Substitutions in a nanobody directed at endoribonuclease YbeY

Our target was endoribonuclease YbeY, from the Terrabacteria group: MNHLIRVTTEVELAHEDEVRDLITRCAQQVLASEGIDFDAFIDVTIVDGETIRQMNAEYRDKDAVTDVLSFPMYDFYNGEAQEELEYDPEIDKVMLGDMILNYDRAVEQAADFGHSPERECGFLTVHSVLHLLGYDHEREEDDRKLMRGKEEENLTALGLVRA

Our starting binder was this nanobody of 118 residues: EVQLVESGGGLVQPGGSLTLSCAASGFTFDPYFMAWYRQAPGKKRELVAGVDDDGYTNYMDSVKGRFTISRDNAKNSVYLQMNSLRAEDTAVYYCAAYFYGWGLERYWGQGTLVTVSS

The predicted pose of the binder on its target:
Amino acid sequence: MNHLIRVTTEVELAHEDEVRDLITRCAQQVLASEGIDFDAFIDVTIVDGETIRQMNAEYRDKDAVTDVLSFPMYDFYNGEAQEELEYDPEIDKVMLGDMILNYDRAVEQAADFGHSPERECGFLTVHSVLHLLGYDHEREEDDRKLMRGKEEENLTALGLVRA
Amino acid sequence: EVQLVESGGGLVQPGGSLTLSCAASGFTFDPYFMAWYRQAPGKKRELVAGVDDDGYTNYMDSVKGRFTISRDNAKNSVYLQMNSLRAEDTAVYYCAAYFYGWGLERYWGQGTLVTVSS
């Protein structure tokens, strides 16, 4: 598979190249683990708190800063497409959706949770890609447990374990 | 409607103990990271202790060995056992819930006051 994970930064980041690489590796790990058999495109944008607040208000009716937003392009259910997927002719990939990341919030959360920034950023990336693939921790308990299990399996495979 | 309701605060002497409780409603409790924060007058709100959905705990250094966080998913509740209390533990204590992804904000309780004084 030849996936494309495009990472655009709209903020200044310490260690920008490492953050971009981390997000890319985490997204590709999930796609591989889920057995994705088409060339996927995921568009990742790293933004500030004000930008993600505006997007959260517009899309989710929540006027608040948050850590990540995920915008699926297609209807998936627990890793399985529920509709026909179409290749985008300009990129020759299937657009799975967008991930909007507030990296400053991720660093804050890492400190609060006792995790490394790398583990937290990796978790949010894995979490977001699983959402793009129709996993949902709010539907019912079996779905939540399934998604949680996949999050930990992928983080373990990436070497992003709890300290 | 999401609600986090703290209880158990009060006046206690140095060296004493208190148990704080937080009852949650209006959301699916089990997947949330639950935490206690505190805020003393004129200071920033700071994390005291947290517990994730797998039961992994984290504590600020100054409370390690004195405070214990626990959760009871059957009761949608989180607790903070505070032992060997000191004057510097005086603060309003807030229950918080964190939900990863999907653009949800952190949820906060109204707070419960703990005063450690002779």
């Amino acid at each position: 598979m030849n996936h494309l994970i495009r990472v655009t930064t709209e903020v200044e980041l310490a260690h920008e190249d490492e953050v971009r690489d981390l997000i890319t590796r985490c997204a590709q790990q999930v796609l591989a683990s889920e057995g994705i058999d088409f060339d996927a495109f995921i568009d990742v944008t790293i933004v500030d708190g004000e930008t993600i607040r505006q997007m959260n208000a517009e899309y989710r009716d929540k006027d608040a800063v948050t850590d990540v937003l995920s915008f699926p392009m297609y209807d998936f259910y627990n890793g399985e497409a529920q509709e026909e997927l179409e290749y985008d002719p300009e990129i020759d990939k299937v657009m799975l959706g967008d991930m909007i990341l507030n990296y400053d919030r991720a660093v804050e959360q890492a400190a609060d949770f006792g995790h490394s920034p790398e583990r937290e950023c990796g978790f949010l990336t894995v979490h977001s890609v699983l959402h793009l693939l129709g996993y949902d921790h709010e539907r019912e308990e079996d779905d939540r447990k399934l998604m949680r299990g996949k999050e930990e399996e992928n983080l373990t495979a990436l070497g992003l374990v709890r300290a | 409607e999401v609600q986090l309701v703290e209880s158990g605060g009060g006046l206690v002497q140095p060296g004493g103990s208190l148990t704080l409780s937080c009852a949650a409603s209006g959301f699916t409790f089990d997947p949330y990271f639950m935490a206690w924060y505190r805020q003393a007058p004129g200071k920033k709100r700071e994390l005291v202790a947290g517990v994730d959905d797998d039961g992994y705990t984290n504590y600020m250094d100054s409370v390690k060995g004195r405070f214990t966080i626990s959760r009871d998913n059957a009761k949608n509740s989180v607790y903070l056992q505070m032992n060997s209390l000191r004057a510097e533990d005086t603060a309003v204590y807030y229950c918080a819930a964190y939900f990863y992804g999907w653009g949800l904000e952190r949820y906060w309780g109204q707070g419960t006051l703990v005063t450690v004084s002779s």

Let us look at the site, numbering each chain sequentially rather than by an antibody scheme. YbeY presented the aromatic residues F113 and F123, the histidines H127, H131 and H137, and many charged side chains. The nanobody's CDR3 loop reached the aromatics and histidines, its CDR2 aspartates paired with target R148 and R162, and its framework met target D112. The structures and outcomes that follow were computed, not measured, and real binding may differ.

Each variant was made from the best design so far, which we call the template, and compared with it.

1. For Y98K, in CDR3, the model expected binding to fall. The tyrosine had rested against target F113, whereas the lysine variant could not be placed with confidence. Bringing a charge next to that hydrophobic ring may have been unfavorable, but we had no reliable contacts to confirm it. The starting design remained the template.

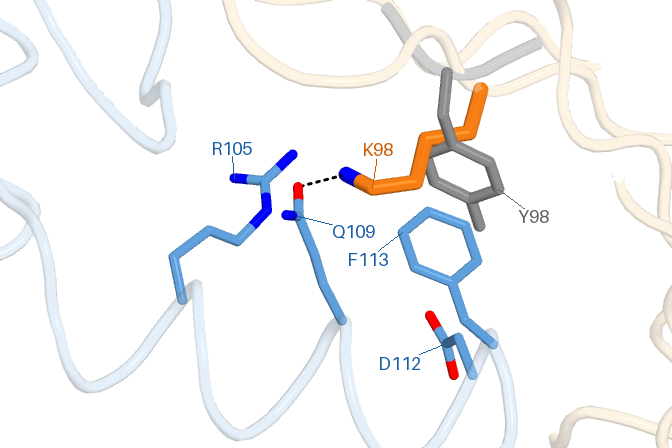
Y98K near target D112 and F113, with the old side chain gray, the new one orange and target residues blue. In every panel, a dashed line is a polar contact in that particular model; a bond that most other predictions lack is treated as absent in the text.

2. With Y100W, also in CDR3, the binder was expected to bind about as tightly. Tryptophan kept the packing against target F113 and F123 and the backbone hydrogen bond to H127, and it hydrogen-bonded to E120 where tyrosine had packed. The larger ring apparently fitted without adding much, and was not retained.

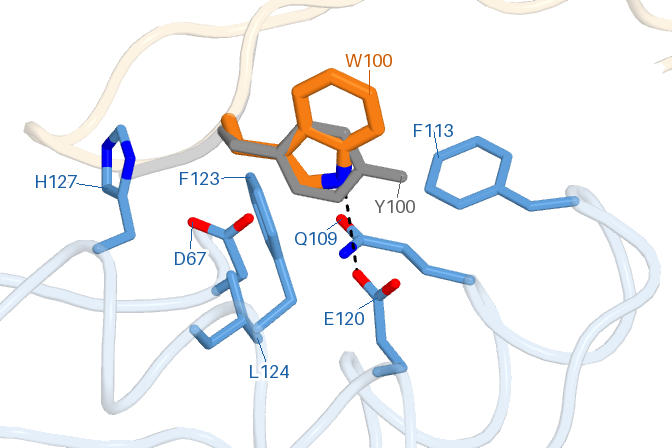
Y100W among target F113, E120, F123 and H127.

3. The prediction for W102Y, further along CDR3, placed it roughly level with the template. Like tryptophan, tyrosine lay against target H131 and H137 and hydrogen-bonded to H131, but it lost the contact with R60. New interactions elsewhere, including a salt bridge from binder E105 to target R105, brought no clear advantage, so the template stood.

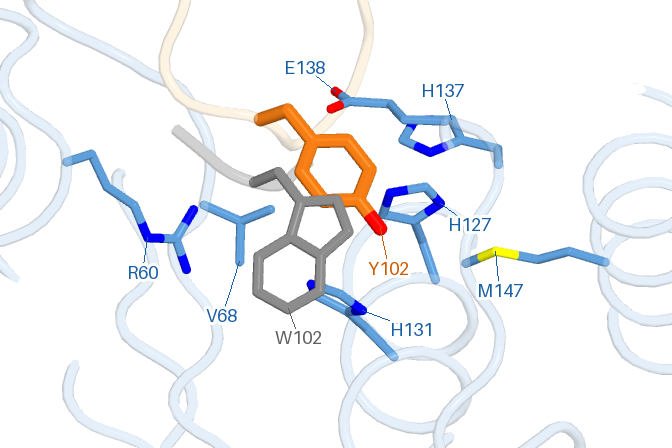
W102Y with target R60, H131 and H137.

4. F99Y yielded a binder predicted to grip the target about as firmly as the template. This CDR3 phenylalanine had touched target H137 and E138. Tyrosine kept only H137, and its added hydroxyl found no hydrogen-bonding partner on the target. F99 stayed.

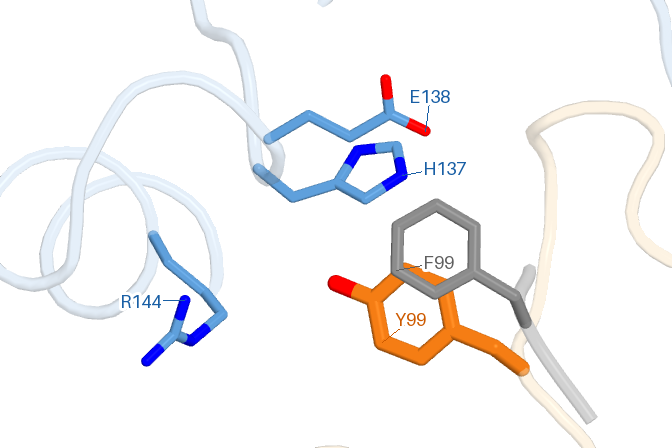
F99Y beside target H137, E138 and R144.

5. For Y98F with W102D, the model expected binding to hold. Phenylalanine still leaned on target F113. Aspartate gave up tryptophan's packing against target R60, H131 and H137, but kept a hydrogen bond to H131 and added one from its backbone to D67. Polar contacts may have compensated for the lost ring. The pair was not adopted.

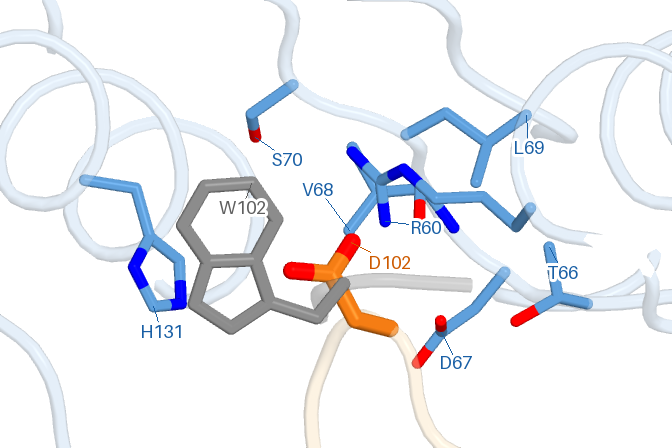
W102D with target R60, D67 and H131.

6. With Y98T and W102D, the binder was expected to bind more tightly. Threonine lost the packing on target F113 and had no consistent partner. D102, however, now hydrogen-bonded to target H127, H131 and H137, and its backbone paired with that of V68. This variant differed from the previous one only at position 98, so the smaller residue there perhaps let the loop settle with its carboxylate among the histidines. Both substitutions entered the template.

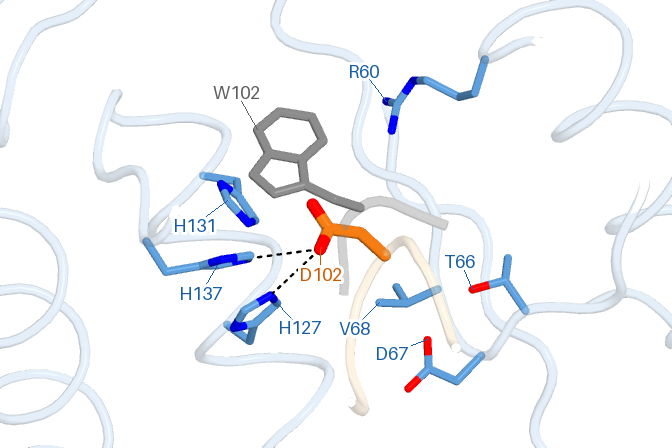
W102D with target V68, H127, H131 and H137.

7. Modelling of Y100R against the target placed it above the template. Tyrosine had been resting on target F113; arginine lay against both F113 and F123 and formed a salt bridge with E120. Its long hydrocarbon stem and charged tip plausibly suited this mixture of rings and an acid, despite the positive target R119 nearby. R100 was carried forward.

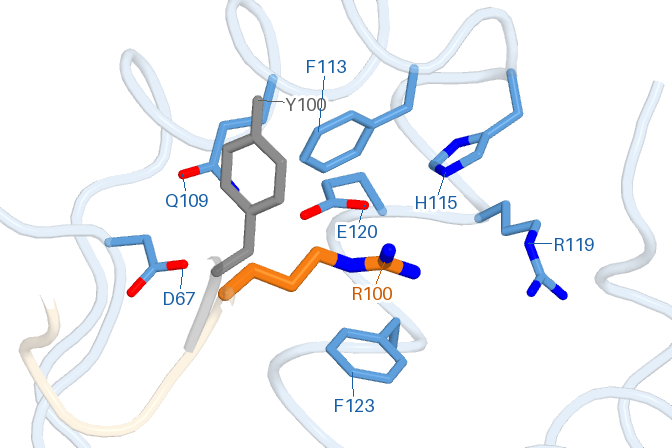
Y100R among target F113, R119, E120 and F123.

8. D102N yielded a binder predicted to grip the target less firmly than the template. Aspartate had touched and hydrogen-bonded to target H127, H131 and H137, while asparagine held only H131. Since the two side chains are almost the same size, the loss pointed to the charge or the hydrogen-bond accepting ability of the carboxylate. D102 stayed.

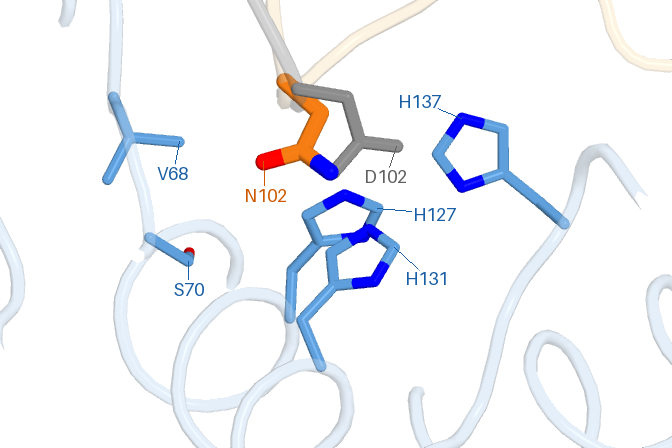
D102N beside target H127, H131 and H137.

9. For G101F with R106K, both in CDR3, the model expected binding to fall. Phenylalanine gained packing against target V68, F123, L124 and H127, but the backbone hydrogen bond at 101 moved from target D67 to T66, and binder D102 lost its bond to target H131. Arginine 106 had sat near the like-charged target R105; lysine only grazed D112. The ring may have displaced the loop, although we could not separate the two effects. Neither substitution was kept.

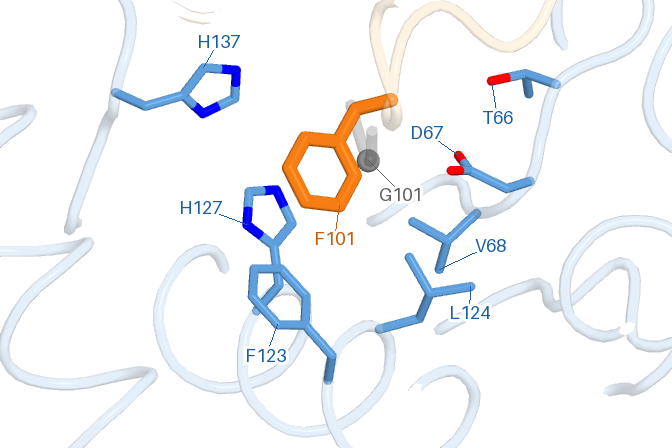
G101F with target T66, D67, V68, F123, L124 and H127.

10. With D102W, the binder was expected to bind less tightly. The restored tryptophan again covered target R60, H131 and H137, but made none of aspartate's hydrogen bonds to the histidines. This reversal isolated position 102: alongside T98 and R100, the small acid was preferred to the large ring, and it remained in the template.

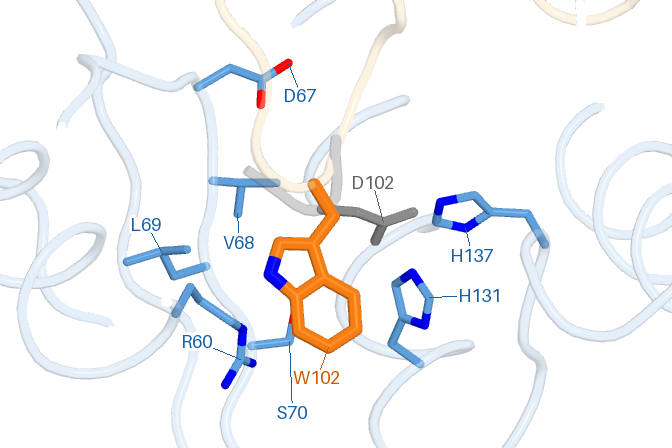
D102W against target R60, H131 and H137.

11. The prediction for D102Y placed it below the template. Tyrosine packed against target H131, H137 and E138 without replacing aspartate's hydrogen bonds, and binder G103 lost its backbone pairing with target V68. Aromatic contact again seemed a poor exchange for those polar bonds, and the variant was set aside.

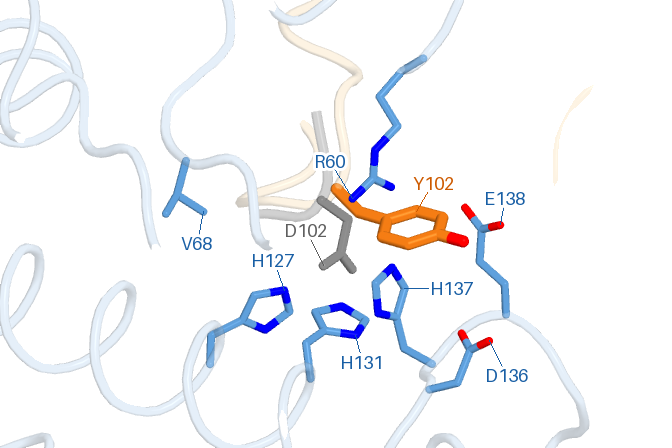
D102Y near target V68, H131, H137 and E138.

12. F33L in CDR1, together with D102V, yielded a binder with a weaker predicted grip than the template. Leucine preserved the contact with target F113. Valine, whose side chain cannot hydrogen-bond, touched only H137 among the target histidines, though its backbone bonded to T66. Earlier variants made position 102 the likelier cause, but F33L was never tested alone. Both were dropped.

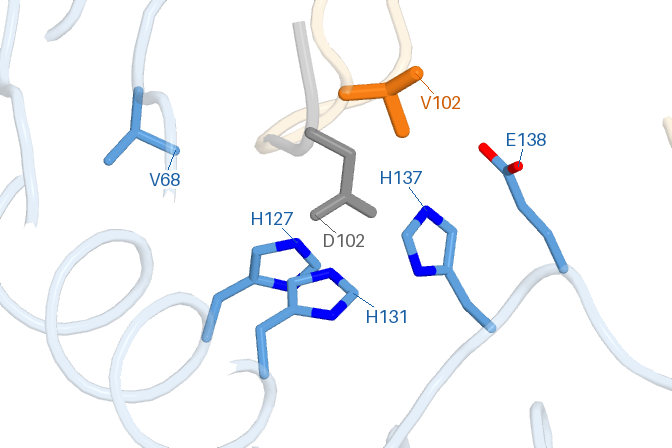
D102V with target H127, H131 and H137.

13. For G101Y, the model expected binding to fall. Tyrosine reached target F123, H127 and H137, but glycine's backbone hydrogen bond to D67 disappeared, as did the bond from binder Y37 to target D112. As in variant 9, a ring here added packing while other contacts slipped, suggesting that the loop needed glycine's small size or flexibility. G101 stayed.

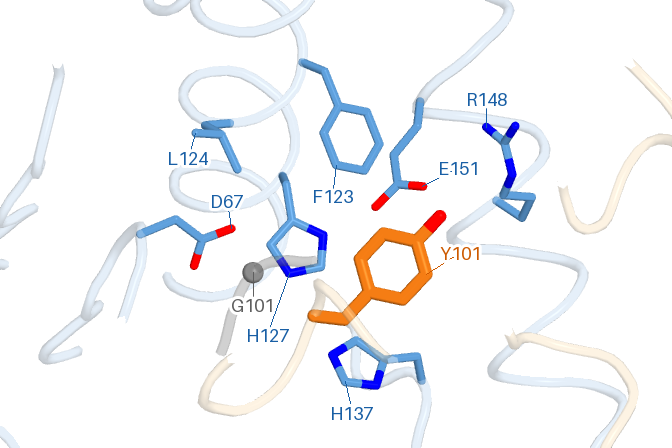
G101Y among target D67, F123, H127 and H137.

14. With R100S, the binder was expected to bind about as tightly. Serine replaced the salt bridge with hydrogen bonds to target Q109 and E120, kept F123, and avoided the like charge of R119. It lost target F113, which binder T98 now touched. A positive charge at 100 therefore seemed dispensable, although the template kept arginine.

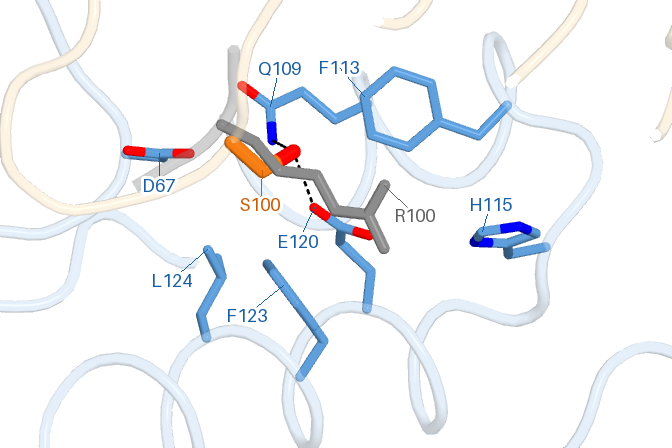
R100S with target Q109, F113, E120 and F123.

15. Modelling of F29Y, in CDR1, placed it above the template. Phenylalanine had made no lasting contact with the target, whereas tyrosine packed against H137 and E138 and hydrogen-bonded to both. The hydroxyl probably gave the ring a foothold on this polar patch. Elsewhere, binder Y32 gained contact with target F113, while binder D102 lost its bond to target H131. Y29 joined the template.

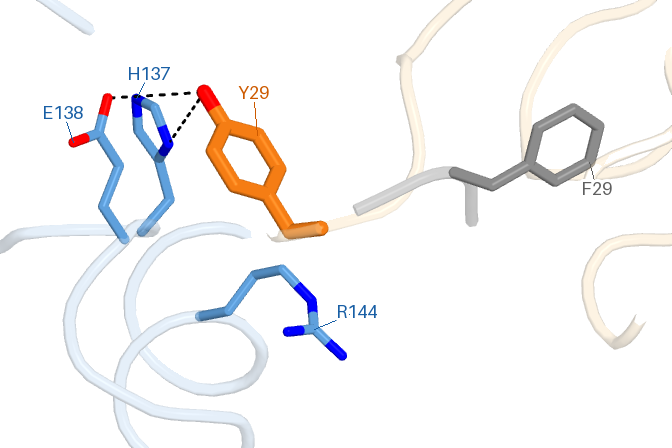
F29Y beside target H137, E138 and R144, with the old binder laid onto the new pose.

16. R100Q yielded a binder predicted to hold the target about as firmly as the template. Glutamine kept the packing against target F113 and F123 and met E120 with a hydrogen bond instead of a salt bridge. It also removed a positive charge near target R148, which may have balanced the exchange. The template was unchanged.

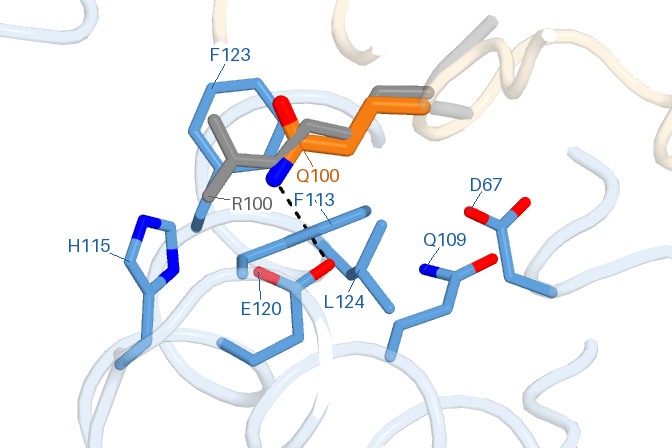
R100Q among target F113, E120 and F123.

17. For R106E, near the end of CDR3, the model expected binding to rise. Arginine had formed salt bridges with target E108 and D112, but sat close to the positive R105. Glutamate gave up those bridges and paired with R105 itself. Turning repulsion into attraction apparently outweighed the loss, though new backbone bonds from binder R100 and G101 to the target histidines may also have helped. E106 was carried forward.

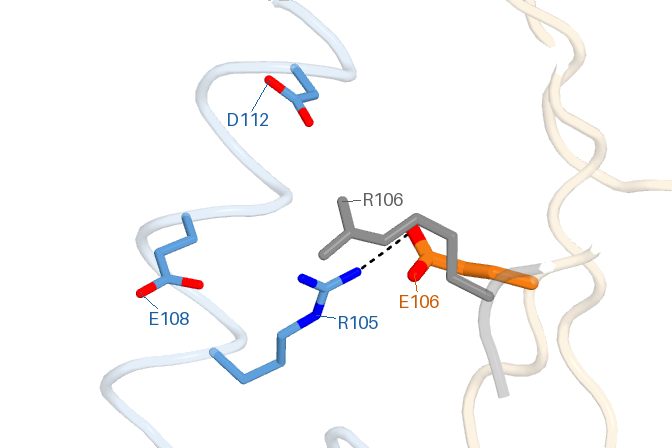
R106E with target R105, E108 and D112.

18. With E105Y, at the neighboring CDR3 position, the binder was expected to bind less tightly. Tyrosine still lay against target K62 but could not form glutamate's salt bridge with it. That pairing seemed to matter more than relief from the like charge of target E138, and E105 stayed.

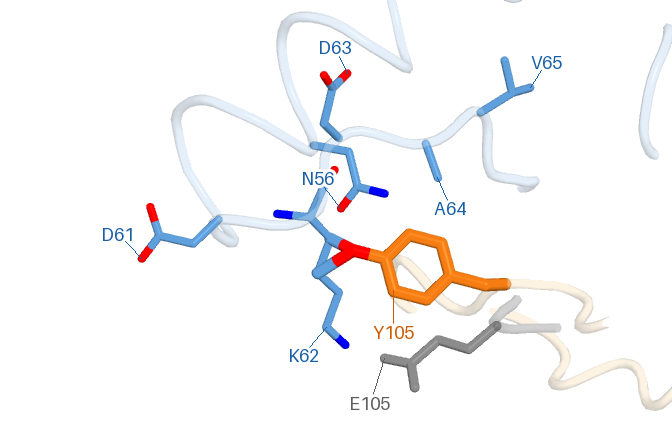
E105Y near target D61, K62 and D63.

The best design overall was variant 17, carrying F29Y, Y98T, Y100R, W102D and R106E. It was predicted to bind far better than the starting nanobody, and its interface was modelled with confidence.

Its sequence was: EVQLVESGGGLVQPGGSLTLSCAASGFTYDPYFMAWYRQAPGKKRELVAGVDDDGYTNYMDSVKGRFTISRDNAKNSVYLQMNSLRAEDTAVYYCAATFRGDGLEEYWGQGTLVTVSS

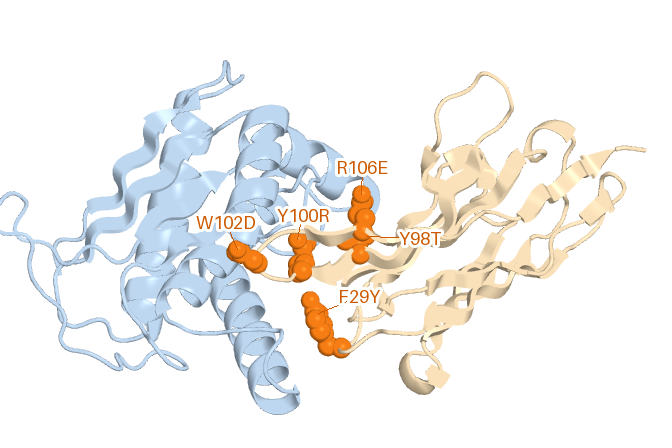
The final complex, with the target pale blue, the binder pale orange and the side chains that differ from the start as orange spheres.

So what did this target want from a binder? The predictions favored a CDR3 with small residues at 101 and 102. Glycine at 101 left the backbone to make the hydrogen bonds. Aspartate at 102 was preferred to asparagine, tyrosine and tryptophan, and it did better alongside threonine at 98 than alongside phenylalanine. Its partners shifted from the histidines to target R60 and the S70 backbone in the final model, so the preference for an acid was clearer than its exact geometry. At 100, arginine, glutamine and serine served about equally, each touching target F123 and making a polar bond to E120.

Around that loop, the predictions favored tyrosine at 29, against target E138, and glutamates at 105 and 106, facing target K62 and R105. Binder Y32 and F33 covered target F113, framework Y37 and L47 met target D112, and the CDR2 aspartates paired with target R148 and R162, although none of these was tested individually.

The predictions argued against rings at 101, lysine at 98, and removing the acid at 102 or 105. On this surface, added packing tended not to repay the loss of a well-placed hydrogen bond or charge pair.